Refining a minibinder against a DUF3060 domain-containing protein

The target sequence, from a DUF3060 domain-containing protein of Pseudoleptotrichia goodfellowii, is: MFPTVISILMHKIRKQKTAVKKAKSTKGKKIVINGASITKTVTLNGESLEITGASNHITVKGNVSSLTVNGADNTVTLDSVSSINVYGTSNKIYYKTAPSKSGKPSISVTGADSTVSKR

The starting design, a 77-residue minibinder, is: DLFSELLEVLKEAGGDGFNFFFIMNVLSMLYDIVKESPGGSKKILSRIKNLQKYVAKNRDSITMEEVVEKIKDIFQN

Folding the sequences together gives this model.
């Protein structure tokens, strides 16, 4: 069982590296919040946001192109967001709306106990 | 062995030093693989989650080698 799991993991790591889509990363400015126990309010106008670390509480006003959260026990509250990607454990993400017709962002949650909720 | 190969794959993809973002992504992928596997257990899933919290708490001191050893321990105990 676990030899297969580790082999699948290595394959996914290799596949992710070779399938990088560079055109998406060149469109906008990226803001990075990297730390622990940061409480902060930021205002974005179309930028991408990356939050990396533990126990951060971030409130984001305005329009976010892409949110990436990677870590443990982070809480992020957003207004408008097009894409949400969550890695790690026990992260909680809240959003109000998205620019799409459905009003839902593209959502990808990987790992344990993380949630993305519309408020 | 398989875990030595894993370490080499991690170094190739994420570099020789410790990268918190990369390792948390890797552990999240591992969690999902185990969750979807036949024979995946709550015990193993809980251990992966605990390793993610451990890495987050110890991000300034932990090495990639230690992460691989702890992954090995998850499956061998």
């Amino acid at each position: 069982m676990f030899p297969t799991v580790i082999s699948i993991l290595m394959h996914k790591i290799r596949k992710q590296k070779t399938a990088v889509k560079k055109a998406k990363s060149t469109k906008g400015k990226k803001i990075v919040i990297n730390g622990a126990s940061i409480t902060k309010t930021v205002t974005l106008n179309g930028e991408s946001l990356e939050i990396t670390g533990a126990s951060n509480h971030i409130t984001v006003k305005g329009n976010v192109s892409s949110l990436t959260v990677n870590g443990a026990d982070n809480t992020v509250t957003l207004d408008s967001v097009s894409s949400i990607n969550v890695y790690g454990t026990s992260n909680k993400i809240y959003y109000k709306t998205a620019p799409s017709k459905s009003g839902k962002p593209s959502i990808s949650v990987t790992g344990a106990d993380s949630t993305v909720s519309k408020r | 062995d398989l875990f030595s190969e894993l370490l080499e794959v991690l170094k190739e993809a994420g570099g020789d030093g410790f990268n918190f973002f990369f390792i948390m992504n890797v552990l999240s992928m591992l969690y999902d693989i185990v969750k979807e596997s036949p024979g995946g257990s709550k015990k193993i899933l809980s251990r992966i989650k605990n390793l993610q919290k451990y890495v987050a708490k110890n991000r300034d001191s932990i090495t990639m080698e230690e992460v691989v050893e702890k992954i090995k321990d998850i499956f061998q105990n």

The site has a helical part, where target I6, L9, M10 and I13 form a hydrophobic face beside K12 and R14, and a region of strands and loops that includes target N34, T52, N70, Y87 and T89. Binder helices 1 and 4 meet the helical part, helix 3 meets the loops, and helix 2 spans both regions.

All structures and binding effects here are computed rather than measured. Each candidate is made from the reference, the best design so far, and compared with it. Residues belong to the binder unless marked as the target's.

Candidate 1. L2Q puts an amide in place of a helix 1 leucine that touches target P3 and I6. In this variant, the binder's predicted hold on the target is about the same. Glutamine reaches both residues too, which suggests that the contact does not need a fully hydrophobic side chain. The starting design remains the reference.

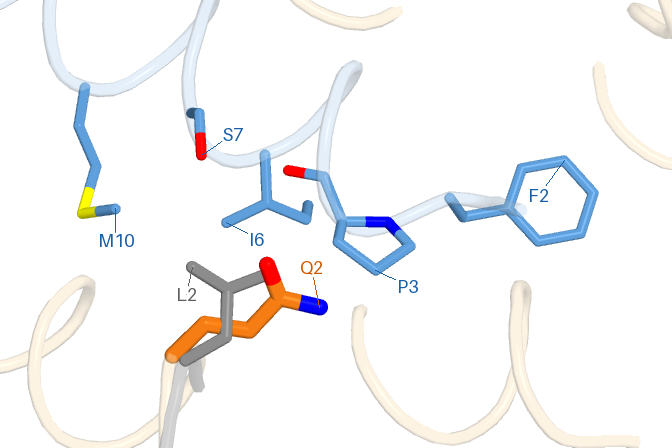
L2Q near target P3 and I6, with the old side chain gray, the new one orange and target residues blue. Throughout, dashed lines are the polar contacts of just the one model drawn; the text goes by what most predictions agree on, which may be fewer bonds.

Candidate 2. I33T alters a helix 2 residue lying against target V5, I8, L9 and K12. In silico, affinity is on par with the reference. Threonine keeps target V5 and I8, loses L9 and hydrogen-bonds to K12, so a polar gain may offset a hydrophobic loss. The change is not kept.

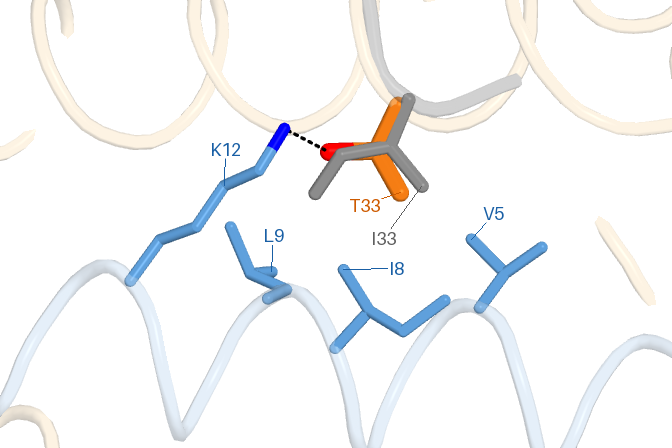
I33T beside target V5, I8, L9 and K12.

Candidate 3. F21I, M64L and F75L come together. F21, in helix 2, covers target E50, T52, T68 and N70. In helix 4, M64 has no steady target contact, while F75 meets target F2, V5 and I6. Predicted affinity stays about the same. I21 retains target T52 and N70, L75 retains target I6, and L64 stays off the interface. Neither ring appears essential, although the effects could cancel. The reference stands.

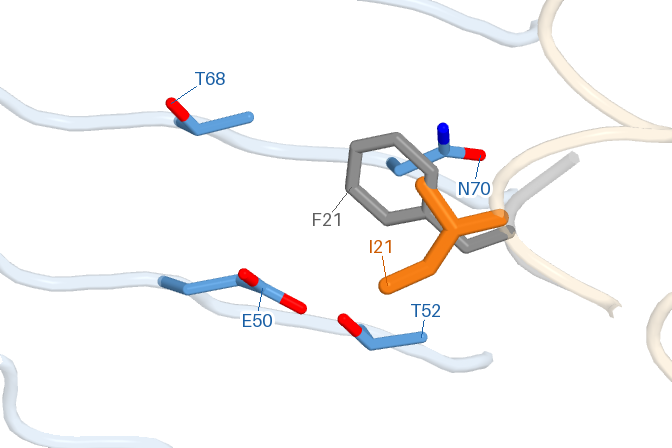
F21I near target E50, T52, T68 and N70.

Candidate 4. V9I enlarges a helix 1 valine nestled among target M10, I13 and R14. The binder's modelled hold is essentially unchanged. Isoleucine has the same neighbors, so its extra carbon seems to fit without adding much. Valine stays.

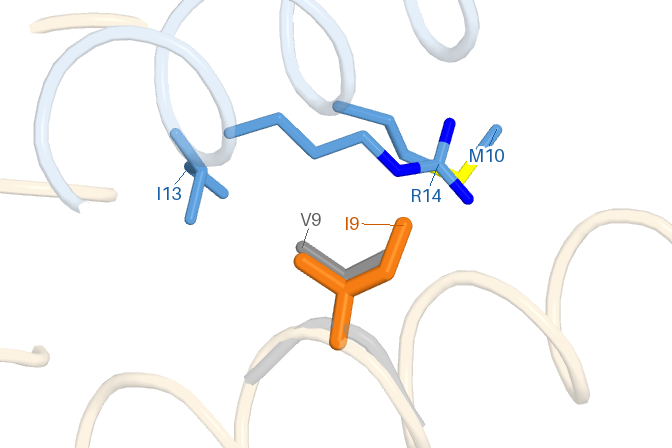
V9I among target M10, I13 and R14.

Candidate 5. F20L removes a helix 2 ring that rests on target T52, G53 and G71. Computed affinity is level with the reference. Leucine reaches only target T52, but K53 gains contact with target A72 and D73, which may compensate. Phenylalanine stays.

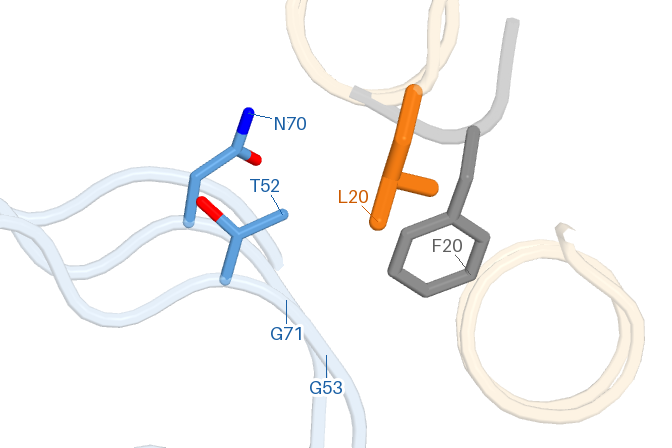
F20L near target T52, G53 and G71.

Candidate 6. L2Q and I33T return alongside N25R, which replaces a helix 2 asparagine touching target Y87. Predicted affinity goes up. R25 also lies against target Y87, Q2 touches target I6, and target K12 gains a hydrogen bond from T33 and a salt bridge from E36. Since L2Q and I33T are each neutral alone, N25R is a plausible contributor, but the changes may depend on one another. All three enter the new reference.

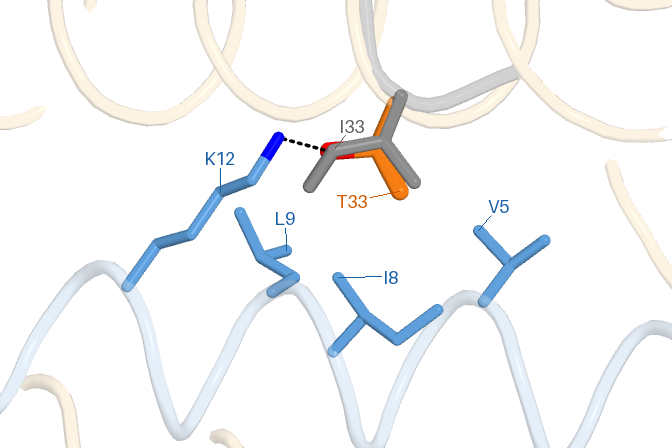
I33T with target V5, I8, L9 and K12.

Candidate 7. F21L replaces a ring that now contacts target E50, T68 and N70, at a position with a backbone hydrogen bond to target N70. The binder's predicted hold is weaker. Leucine keeps both interactions with target N70 and trades E50 and T68 for T52. Its shape may suit this strand surface poorly, and the change is dropped.

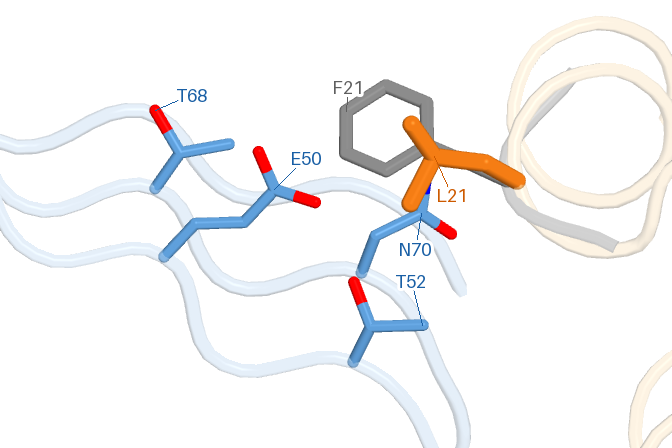
F21L beside target E50, T52, T68 and N70.

Candidate 8. F21V puts a smaller, beta-branched residue in place of the same ring. In silico, affinity improves over the reference. Valine touches only target N70 and lacks the backbone hydrogen bond, while F20 regains contact with target T52. F20 does so with L21 too, so the contacts do not explain the gain. Perhaps a compact side chain lets helix 2 settle more comfortably. F21V is carried forward.

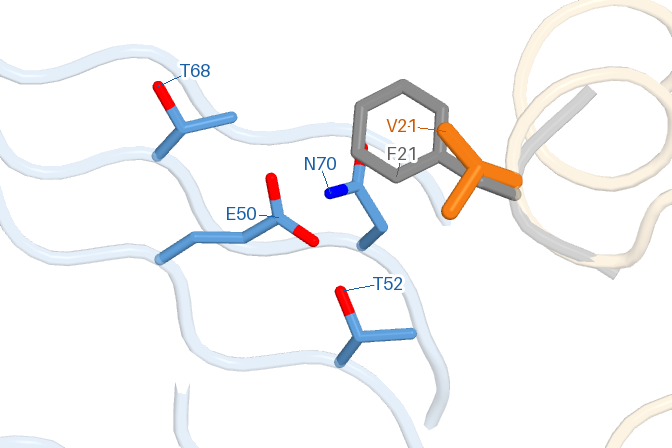
F21V beside target E50, T52, T68 and N70.

Candidate 9. R59M replaces a loop arginine that hydrogen-bonds to target N34. Predicted affinity goes down sharply. Methionine makes no steady target contact and lacks arginine's hydrogen-bond donors, so the loop has probably lost a polar anchor. R59 stays.

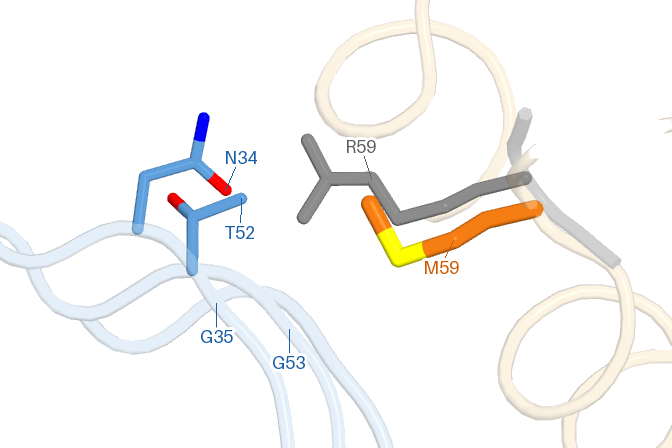
R59M near target N34, G35, T52 and G53.

Candidate 10. V9W introduces a large ring where valine meets target M10, I13 and R14. The binder's modelled hold is weaker. Tryptophan loses target M10, and other contacts disappear: F3 with target I6, L6 with target L9, and F75 with target V5. Its bulk probably disturbs the fit along the target helix. The reference stands.

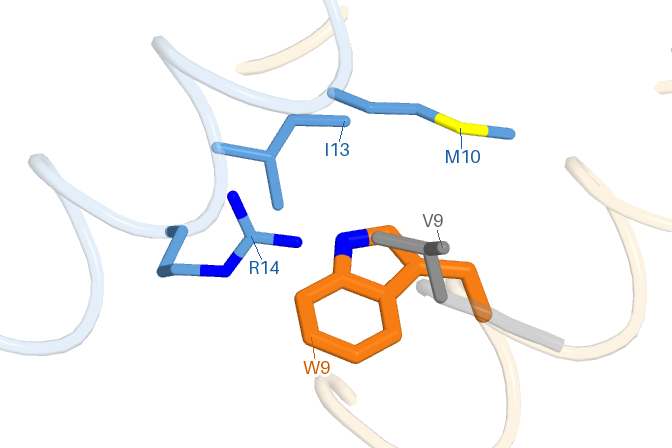
V9W beside target M10, I13 and R14.

Candidate 11. E12D, F20N and R25W are combined. E12, in helix 1, has a backbone hydrogen bond to target K17, and F20 covers target T52, G53 and G71. R25 touches target Y87 and, in the current reference, hydrogen-bonds to target N70. Computed affinity declines. D12 forms a salt bridge with target K17, and N20 gains a backbone hydrogen bond to target N70 but leaves the glycines. W25 reaches target I13, Q16 and Y87 without bonding to N70. Either loss could matter, but neither is isolated. None of the changes is kept.

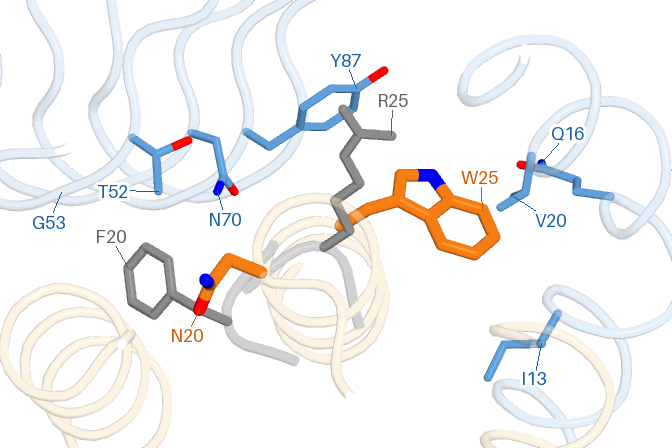
R25W and F20N near target I13, Q16, T52, N70 and Y87.

Candidate 12. F3Y, G40P and K53H affect separate regions. F3, in helix 1, touches target I6, and loop residue G40 grazes target M1. K53, in helix 3, meets target T89 and forms a salt bridge with target D73. Predicted affinity stays about the same. Y3 and H53 keep their partners, with a hydrogen bond replacing the salt bridge, and P40 has no steady contact. The similar interface may explain the tie, and the reference stands.

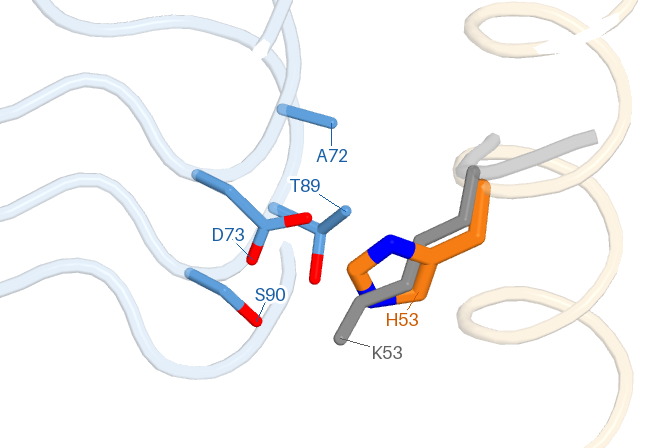
K53H near target D73 and T89.

Candidate 13. F20W enlarges the ring over target T52, G53 and G71. The binder's predicted hold is much weaker. Tryptophan touches the same residues, so the contacts do not account for the drop. A ring lying on glycines is close to the target backbone, which may leave little room for a larger one. F20 stays.

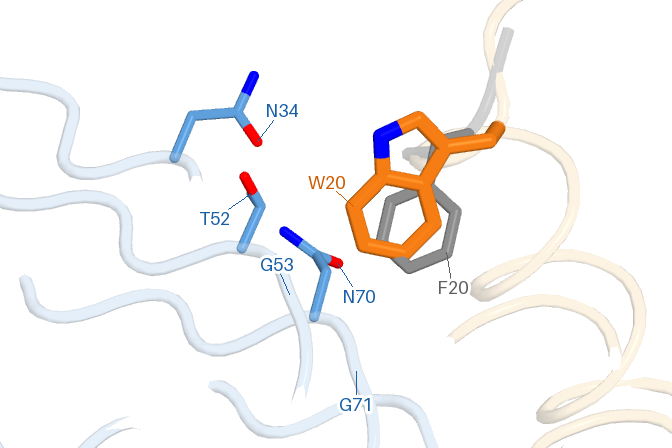
F20W over target T52, G53 and G71.

Candidate 14. E5L removes the charge from a helix 1 residue touching target M10. In silico, affinity is on par with the reference. Leucine keeps that contact and adds none, so glutamate's carbon chain apparently serves as well. The change is not kept.

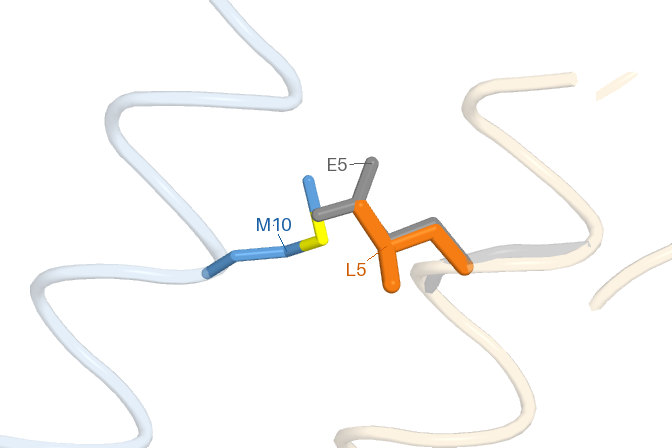
E5L beside target M10.

Candidate 15. Q52L replaces a helix 3 glutamine resting against target loop residues G88 and T89. Predicted affinity goes up. Leucine has the same partners, while S28 gains contact with target Y87 and K49 with target D113. Glutamine shows no hydrogen bond to the target here, so leucine may fill the space without the cost of stripping water from an amide. This candidate becomes the reference.

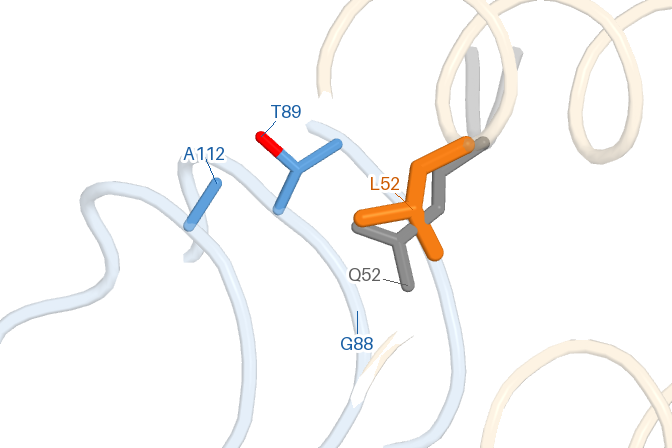
Q52L near target G88, T89 and A112.

Candidate 16. D16E, R59M and F75L come together. Loop residue D16 has no steady target contact, R59 bonds to target N34, and F75 touches target V5 and I6. The binder's modelled hold is weaker. E16 stays off the interface, M59 only brushes target N34, and L75 meets target F2 and I6. R59M is the likeliest cause, given its effect alone. The reference stands.

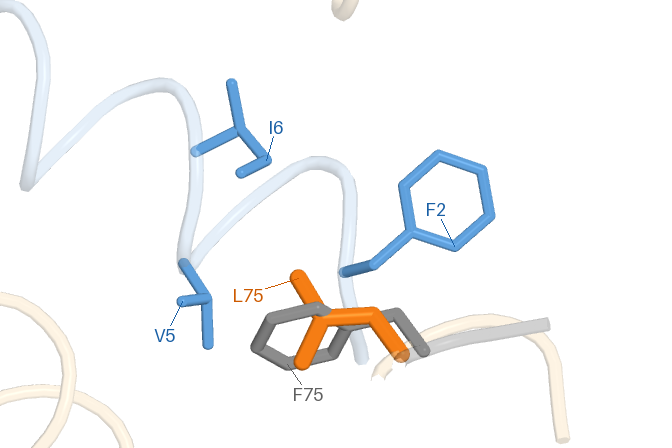
F75L near target F2, V5 and I6.

Candidate 17. R25A trims the arginine that lies against target Y87 and hydrogen-bonds to target N70. Computed affinity declines relative to the reference. Alanine still touches target Y87 but cannot make the hydrogen bond. This isolated change suggests that arginine's reach and polar tip matter, and R25 stays.

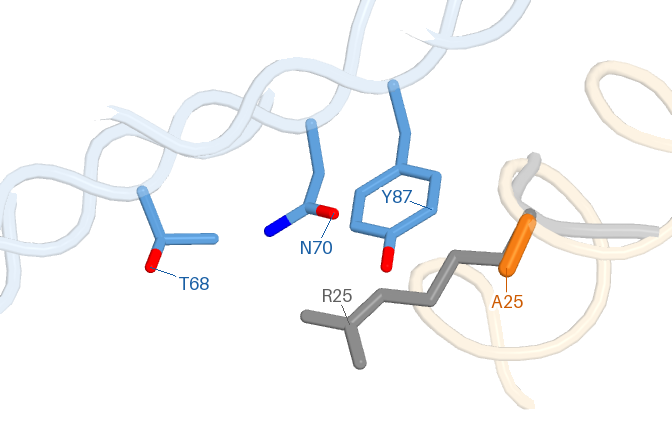
R25A near target T68, N70 and Y87.

Candidate 18. V9A joins R59M and F75L. V9 contacts target M10, I13 and R14, while R59 meets target N34 and F75 meets target V5 and I6. Predicted affinity falls steeply. A9 reaches only target M10, M59 and L75 behave as in candidate 16, and E36 loses its salt bridge to target K12. The larger drop than in that candidate suggests an added cost from underfilling position 9, though V9A is not tested alone. All three are dropped.

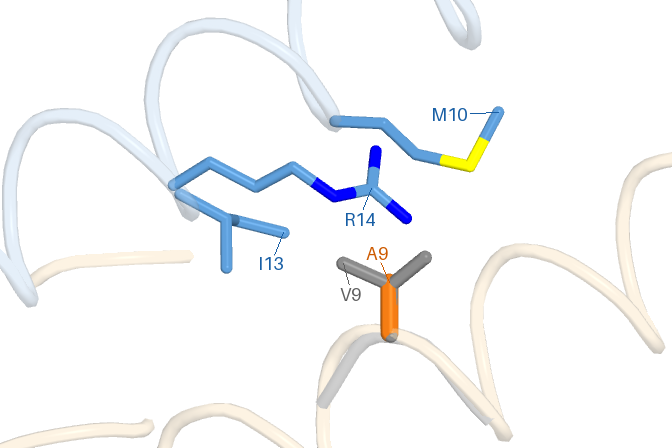
V9A beside target M10, I13 and R14.

Candidate 19. L52M, R59M and K70R alter the leucine on target G88 and T89, the arginine bonded to target N34, and a helix 4 lysine with no steady target contact. The binder's predicted hold is weaker. M52 keeps leucine's partners, R70 stays off the interface, and M59 merely grazes target N34 and G53. The missing hydrogen bond is again a likely cause, leaving the effect of L52M uncertain. The reference stands.

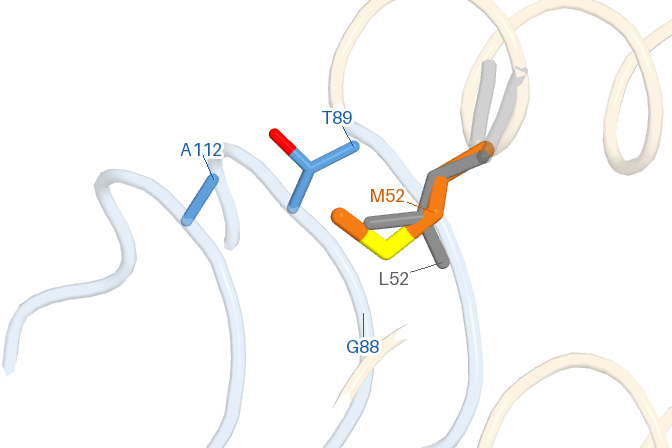
L52M near target G88, T89 and A112.

The best design is candidate 15, which carries L2Q, F21V, N25R, I33T and Q52L. It is predicted to bind far better than the start, and its interface is modelled with confidence. Its sequence is: DQFSELLEVLKEAGGDGFNFVFIMRVLSMLYDTVKESPGGSKKILSRIKNLLKYVAKNRDSITMEEVVEKIKDIFQN

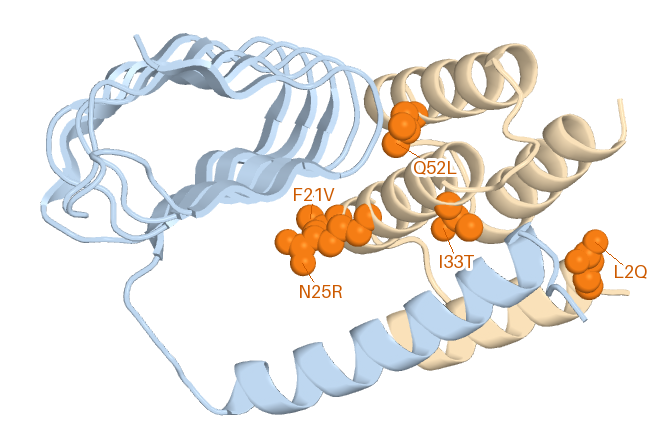
The final complex, with the target pale blue, the binder pale orange and side chains that differ from the start as orange spheres.

Against the target's helical face, the predictions favor a closely fitted hydrophobic surface, supplied here by residues including L6, V9, V26 and L30. Position 9 suits valine or isoleucine, while positions 2, 5 and 33 accept both the polar and the hydrophobic residues tried.

Against the strands and loops, they favor long hydrogen-bond donors at positions 25 and 59, where arginines reach target N70 and N34. They also favor a compact valine at 21, phenylalanine or leucine at 20, and a nonpolar leucine at 52 against target G88 and T89. They argue against tryptophan at 9 or 20, leucine at 21, giving up either arginine's hydrogen bond and, less certainly, alanine at 9.